Tuning a helical minibinder against an NTF2 family protein

The target is a nuclear transport factor 2 (NTF2) family protein from Pseudomonadota: MSTEVTNAVQSYFAAIDGRHWDKVLSMMHTPFYLDYSSFGAGPGTDLSPGNVLDEWKLLLPGFDATHHQLSPLIIEENGNTATVRAYVTASHQISAAEGGDLWTVYGSYVLGLRKTDGKWRLSSNVFCFKFMTGNMELPAIAQSRAGSQTSTL

The starting binder has 64 residues, folded into two helices: SLIILEILLFALRRRFKQAQRRFQEMADNGDADSEELEELAKEMRSLSRRMKRARKRIEEEAKQ

The two are predicted to dock like this:
């Protein structure tokens, strides 16, 4: 199976967890289809990569750490497109948070990729929520912390 | 912003359901005078207000 597709997917989530936003942008196709309807959000929609990252910047830096662990990838490659399926365990951590340090979300991804100019870029992310555990207050704490940080810029 | 608000709402719903189940279990066992029962009731009221605010924000964002 394609080593390049595997590297693109794994590097994308590692860059998000590392807050390397310029690298994340370089790995995204325009437009980018985002579908989190399994969380009760509305239907999936196309967004610019910048708009997708604006959403994540309002939450993820508010955690002390985030960790997107993927299963081995199931890859279907067809010319300049690929579909990737994987389980995901997404752990979010805030040290010394009242009620516990961890909030973990379990689900799966269906990811689309396109190869343009010799480079694979993610073109879609469909998240399929399964369950979550831990301190359910952490997302609200993280949002508040990240909002305070973005006010200086 | 809609995605983050939906994530927050989803997490608040889980917390509310957990508090509700624990409250019902304690009520069924006749533990009505418990400080924990009072704290669960306060938590459920707070969560209900937060969920209402989150849903209102989602509706406002959807108009843009």
């Amino acid at each position: 199976m394609s080593t390049e597709v595997t590297n693109a997917v794994q590097s994308y989530f590692a860059a998000i967890d590392g807050r390397h936003w310029d690298k994340v942008l370089s790995m995204m196709h325009t437009p980018f289809y985002l579908d989190y309807s399994s969380f009760g959000a509305g239907p999936g929609t196309d967004l610019s990569p910048g708009n997708v990252l604006d959403e994540w910047k309002l939450l993820l830096p508010g955690f002390d750490a985030t960790h997107h662990q993927l299963s081995p990838l199931i890859i279907e490659e067809n010319g300049n497109t690929a579909t990737v399926r994987a389980y995901v365990t997404a752990s979010h951590q805030i040290s010394a948070a009242e009620g516990g340090d961890l909030w973990t979300v379990y689900g799966s991804y269906v990811l689309g990729l396109r190869k343009t100019d010799g480079k694979w870029r993610l073109s879609s992310n469909v998240f399929c929520f399964k369950f979550m555990t831990g301190n359910m207050e952490l997302p609200a704490i993280a949002q508040s912390r990240a909002g305070s940080q973005t006010s200086t810029l | 912003s809609l995605i983050i608000l939906e994530i927050l709402l989803f997490a608040l719903r889980r917390r509310f359901k957990q508090a509700q189940r624990r409250f019902q279990e304690m009520a069924d066992n006749g533990d009505a005078d418990s400080e924990e029962l009072e704290e669960l009731a306060k938590e459920m009221r707070s969560l209900s207000r937060r969920m209402k605010r989150a849903r209102k924000r989602i509706e406002e964002e959807a108009k843009q």

The site on the target is largely hydrophobic, with acidic residues at its edges. Glu55, Trp56, Leu58 and Leu59 form a helical patch at one end. The loop from Tyr36 to Gly42 runs alongside, and strands contribute Trp103, Phe129 and Met132. Met136 leads into another helical stretch, which carries Glu137, Pro139, Ala140 and Gln143.

The binder lays its first helix across this surface, while its second helix reaches target Glu137 through Arg50. Every structure and binding outcome here comes from computation, with no experiment behind it. Each variant is compared with the reference, meaning the best design so far, which at first is the starting binder.

The first variant combines I3T, L8F and R50D, and its predicted binding suffers. In the reference, binder Ile3 rests against target Leu34, Tyr36 and Trp56, Leu8 lies on Pro139, Ala140 and Gln143, and Arg50 forms a salt bridge with Glu137. The variant has no reliable placement on the target, so its contacts cannot be read. Threonine offers less hydrophobic surface, phenylalanine needs more room, and aspartate could repel Glu137. Any of these might contribute.

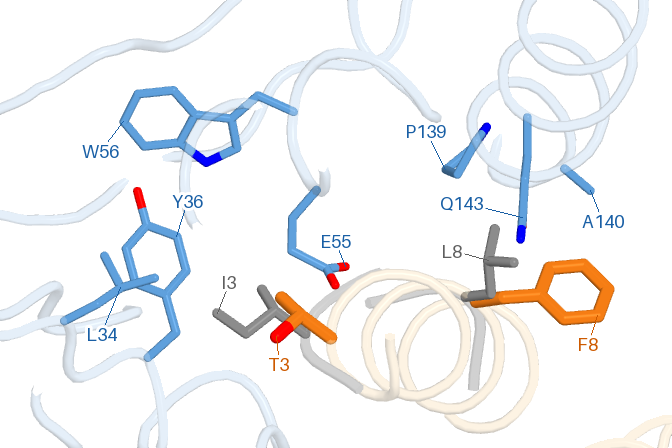
Binder mutations L8F and I3T near target Tyr36, Trp56, Pro139 and Gln143, with old side chains in gray, new ones in orange and target residues in blue. In every panel, a dashed line is a polar contact in that particular model; the text follows the consensus of the predictions, so the two can differ.

The model says that E6K with A11D weakens the interface. Binder Glu6 starts out against target Ala41, and Ala11 against Pro139, but the mutated helix finds no convincing pose. Putting a charged aspartate beside a nonpolar proline ring could be costly, since it would give up water without gaining a partner. The pair does not separate that effect from the charge reversal at position 6.

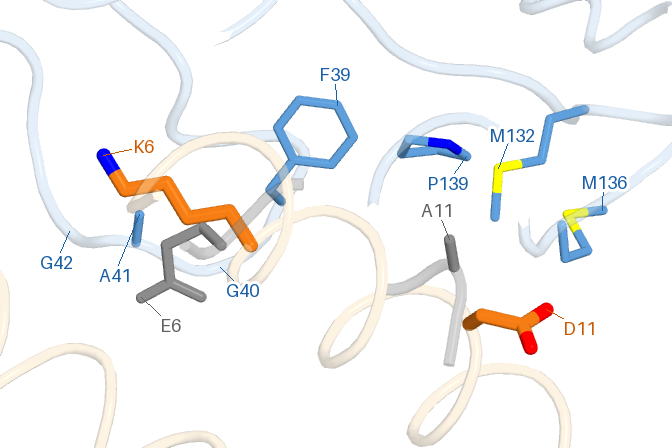
Binder mutations E6K and A11D, with target Phe39, Ala41, Met136 and Pro139.

If the binder takes on L8Y and R15I, its engagement with the target will likely be impaired. Tyrosine puts a broad ring where Leu8 meets target Pro139, Ala140 and Gln143. Isoleucine replaces an arginine that lies along Met136 and pairs with Glu137. The resulting complex is too uncertain to inspect, though crowding at position 8 is one possible explanation.

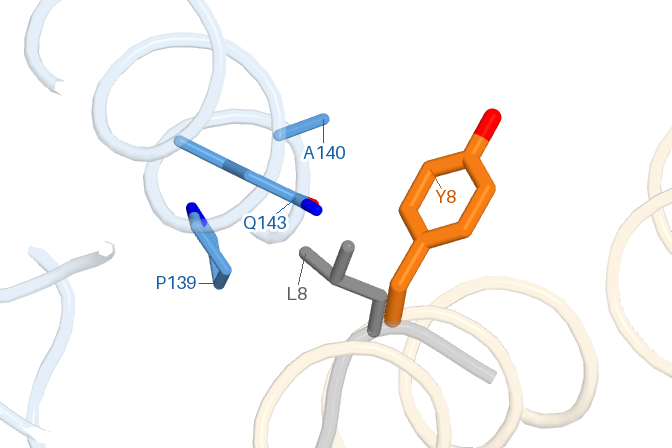
Binder mutation L8Y beside target Pro139, Ala140 and Gln143.

F10W, made alone, is likely a setback. Binder Phe10 sits among target Phe39, Phe129 and Met132, where aromatic rings and a flexible methionine suit a nonpolar ring. With tryptophan there, the model no longer places the binder with confidence. The inference is that this pocket cares about shape, and that the larger indole fits poorly despite being aromatic.

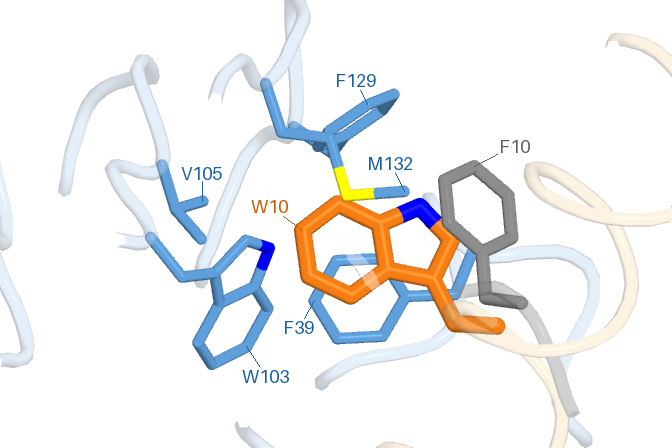
Binder mutation F10W among target Phe39, Trp103, Phe129 and Met132.

For I4M, I7T and D33S together, predicted binding is lower. Binder Ile4 ordinarily meets target Glu55, Leu58 and Leu59, and Ile7 meets Phe39 and Trp103. Asp33, in the binder's loop, has no lasting contact with the target. No dependable pose emerges for the variant. A polar threonine seems a poor partner for aromatic rings, but the other mutations may share the blame.

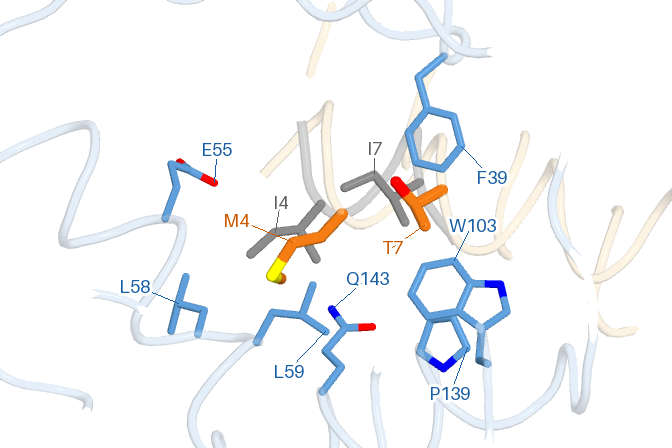
Binder mutations I4M and I7T, with target Phe39, Leu58, Leu59 and Trp103.

On the matter of L8Y, R15N and R50Y, modelled binding suffers. This set removes both binder arginines that pair with target Glu137 and again puts a ring opposite Pro139. The pose is unresolved. Every variant with an aromatic residue at position 8 has lost ground, which suggests limited room there, although each carried other mutations too.

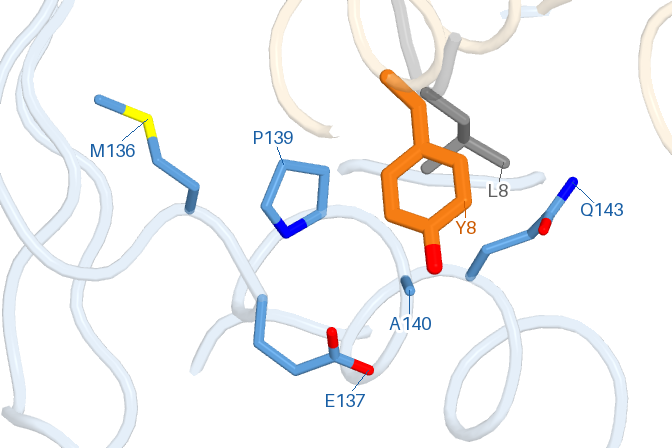
Binder mutation L8Y, with the variant laid onto the earlier design's pose near target Glu137, Pro139, Ala140 and Gln143.

The model says L8I strengthens the interface. Isoleucine touches the same target residues as leucine did, Pro139, Ala140 and Gln143, so the contacts alone do not explain the gain. The two side chains are the same size, but isoleucine branches closer to the backbone and may sit more snugly on this surface. The L8I design becomes the reference.

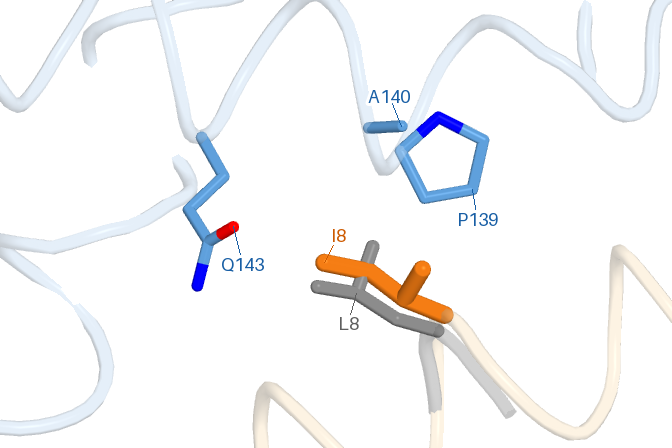
Binder mutation L8I against target Pro139, Ala140 and Gln143.

If the binder adds A11V and R14A, its engagement will likely be greatly enhanced. In the current reference, binder Ala11 touches only target Met136, whereas valine reaches Met132, Met136 and Pro139. Arg14 had lain across those same methionines, and alanine only grazes them. Plausibly, valine fills a hydrophobic gap while the shorter residue one turn away makes room, though neither mutation is tested alone.

Contacts also shift along the helix. The backbone of binder Ile4 gains a hydrogen bond to target Glu55, Glu6 gains one to the backbone of Gly42, and Phe10 now touches Gly40. Meanwhile, Ile3 leaves Leu34 and Trp56, and Ile7 leaves Trp103. Both mutations join L8I in the reference.

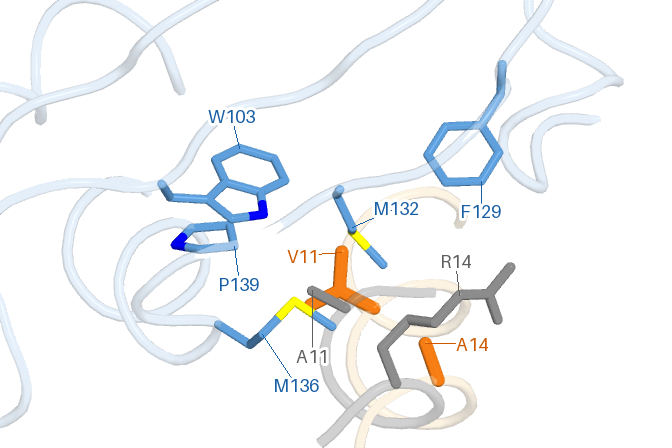
Binder mutations A11V and R14A, with target Trp103, Met132, Met136 and Pro139.

The combination of I7V, F10M and R15N is likely a major setback. Valine shortens the binder side chain resting on target Phe39, and methionine replaces the ring nestled among Phe39, Gly40, Phe129 and Met132. Asparagine gives up the charge that paired with Glu137. The model cannot settle on a pose. Altering both of these contacts with Phe39 at once may undermine the hydrophobic center of the interface.

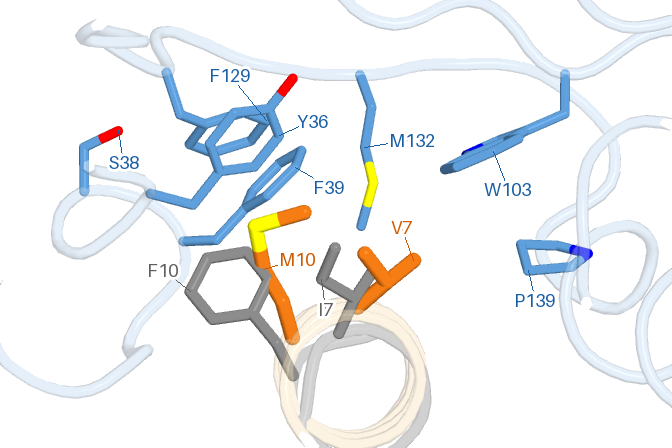
Binder mutations F10M and I7V, with target Tyr36, Phe39, Phe129 and Met132.

For L2F with E6L, computed binding is much lower. Binder Leu2 only brushes target Glu55, while Glu6 lies against Ala41 and hydrogen bonds to the backbone of Gly42. The variant's position on the target is uncertain, leaving no new contacts to explain the size of the drop. Both mutations add nonpolar surface at the rim of the site, where it may find little to bury against.

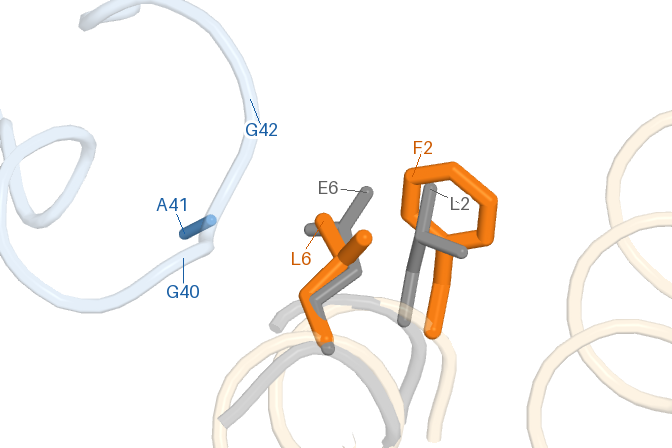
Binder mutations E6L and L2F, with the variant laid onto the earlier design's pose beside target Gly40, Ala41 and Gly42.

On the matter of I7Y and V11F, predicted binding suffers badly. Binder Ile7 sits on target Phe39, and Val11, a turn along the helix, fits against Met132, Met136 and Pro139. With rings at both positions, no trustworthy complex forms in the model. The pair probably adds more bulk than this closely fitted face can hold.

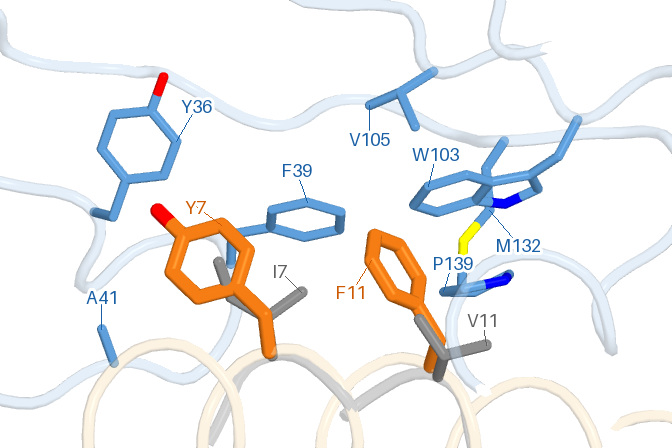
Binder mutations V11F and I7Y, with the variant laid onto the earlier design's pose near target Phe39, Trp103, Met132 and Pro139.

The model says S1R, L2K and F10Q together weaken the interface severely. Here the new contacts can be read. Binder Arg1 keeps the backbone hydrogen bond that serine made to target Glu55, and Lys2 is as marginal a contact as leucine was. Gln10, however, retains only Phe39, losing Gly40, Phe129 and Met132.

Elsewhere, binder Ile3 picks up target Leu34 and Ile7 picks up Tyr36, while Ile8 loses Gln143. The vacated pocket at position 10 looks like the main cost, an inference consistent with the tryptophan and methionine variants.

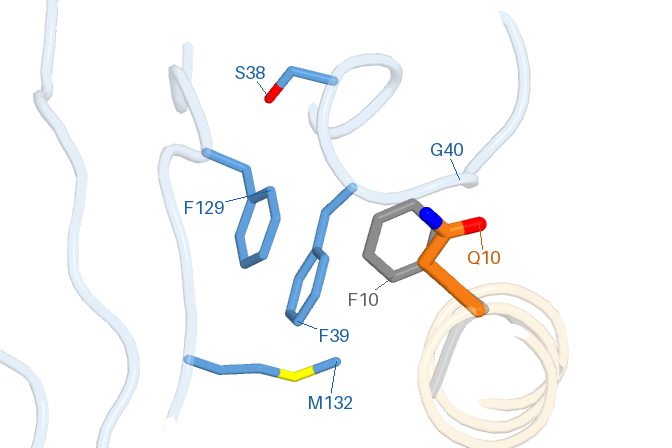
Binder mutation F10Q, with target Phe39, Gly40, Phe129 and Met132.

If the binder takes on A14S, its engagement will likely be preserved at about the same level. Alanine skims target Met132 and Met136, and serine skims only Met132. Binder Ile8 also slips away from Gln143. Position 14 seems to contribute little directly once its side chain is small, so an added hydroxyl hardly matters. The reference keeps alanine.

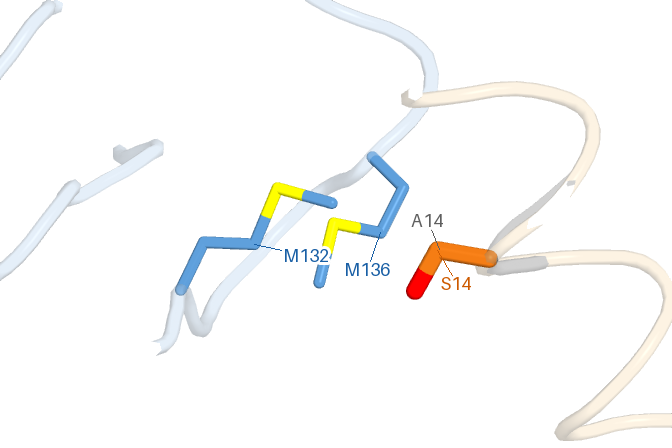
Binder mutation A14S beside target Met132 and Met136.

L47F, in the binder's second helix, is likely a setback. Neither leucine nor phenylalanine holds a consistent contact with the target in this comparison, so the contacts offer no explanation. The larger ring might disturb how the binder's own helices fit together.

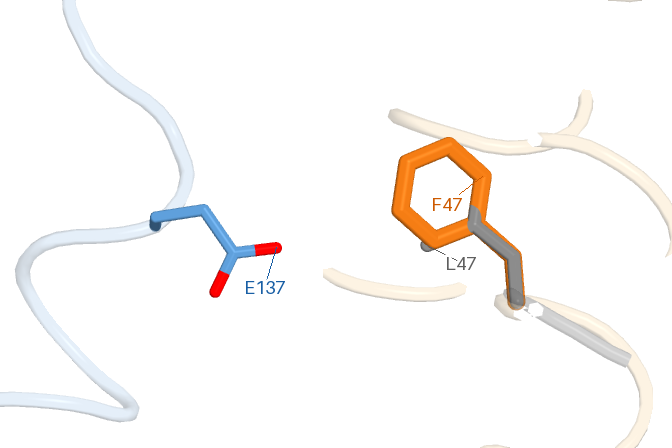
Binder mutation L47F, with target Glu137.

For L2A, E6K and R15G together, predicted binding is higher. Binder Ala2 stays at the fringe of target Glu55. Lys6 keeps the contact with Ala41 but loses the hydrogen bond to Gly42. Gly15 gives up the salt bridge to Glu137 and scarcely reaches Met136.

In exchange, binder Ile7 gains target Tyr36 and Ala41, and Ile8 gains Ala140. Closer hydrophobic packing may outweigh the lost polar contacts, though no single mutation can take the credit. The result shows that Arg15 is dispensable in this setting, and it casts more suspicion on A11D in the earlier pairing with E6K. All three mutations enter the reference.

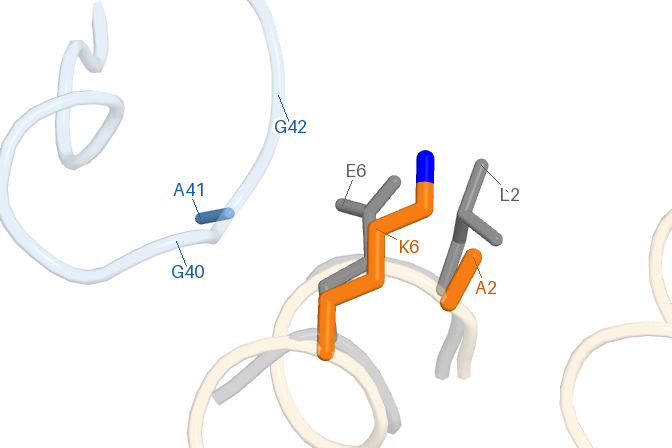
Binder mutations E6K and L2A beside target Gly40, Ala41 and Gly42.

On the matter of I4M and A54L, modelled binding suffers. Binder Met4 keeps isoleucine's backbone hydrogen bond to target Glu55 and its packing against Glu55, Trp56 and Leu59. Position 54 has no regular target contact with either side chain. The variant even adds a backbone hydrogen bond from binder Ile3 to Glu55, along with contacts from Leu5 to Gln143 and Ile8 to Leu59. These contacts do not account for the decline, and neither mutation is kept.

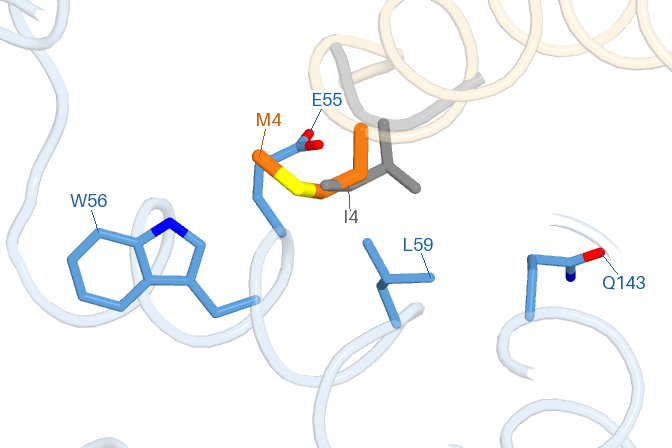
Binder mutation I4M, with target Glu55, Trp56, Leu59 and Gln143.

The best design overall carries L2A, E6K, L8I, A11V, R14A and R15G. It has a confidently modelled interface and is predicted to bind far better than the starting binder.

Its sequence is: SAIILKIILFVLRAGFKQAQRRFQEMADNGDADSEELEELAKEMRSLSRRMKRARKRIEEEAKQ

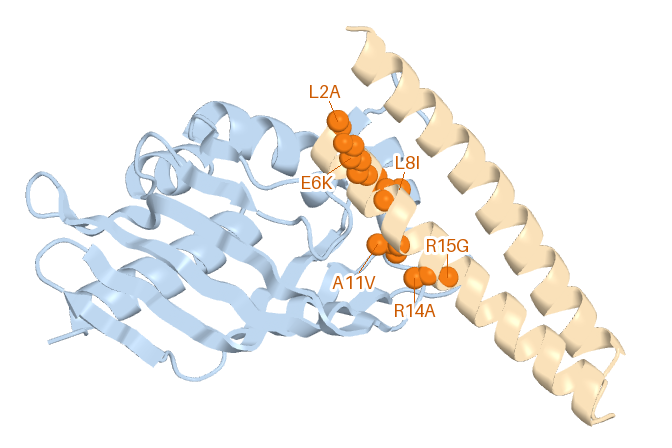
The whole final complex, with the target in pale blue, the binder in pale orange and side chains that differ from the start as orange spheres.

For this target, the predictions favor a helix with a closely fitted hydrophobic face, carried by binder positions 4, 7, 8, 10 and 11. Phenylalanine is the preferred residue at 10, against target Phe39, Gly40, Phe129 and Met132. Valine suits 11, where it reaches Phe39, Trp103, Met132, Met136 and Pro139. Isoleucine suits 4 beside Trp56 and Leu59, 7 against Tyr36, Phe39 and Ala41, and 8 on Pro139, Ala140 and Gln143.

Around that core, the predictions favor keeping the polar contacts of the best design. Binder Ser1 and the backbone of Ile4 hydrogen bond to target Glu55. On the second helix, Lys42 pairs with Glu98, while Ser46 and Arg50 engage Glu137, with Leu47 alongside. These contacts are not tested one by one. Small side chains are accommodated at binder positions 2, 14 and 15, and lysine at 6.

The predictions discourage replacing Phe10 or putting a larger ring at 47. With less certainty, because the mutations came in groups, they also discourage aromatic residues at 7, 8 and 11, polar ones at 7 and 11, methionine at 4, and extra hydrophobic surface at 2 and 6.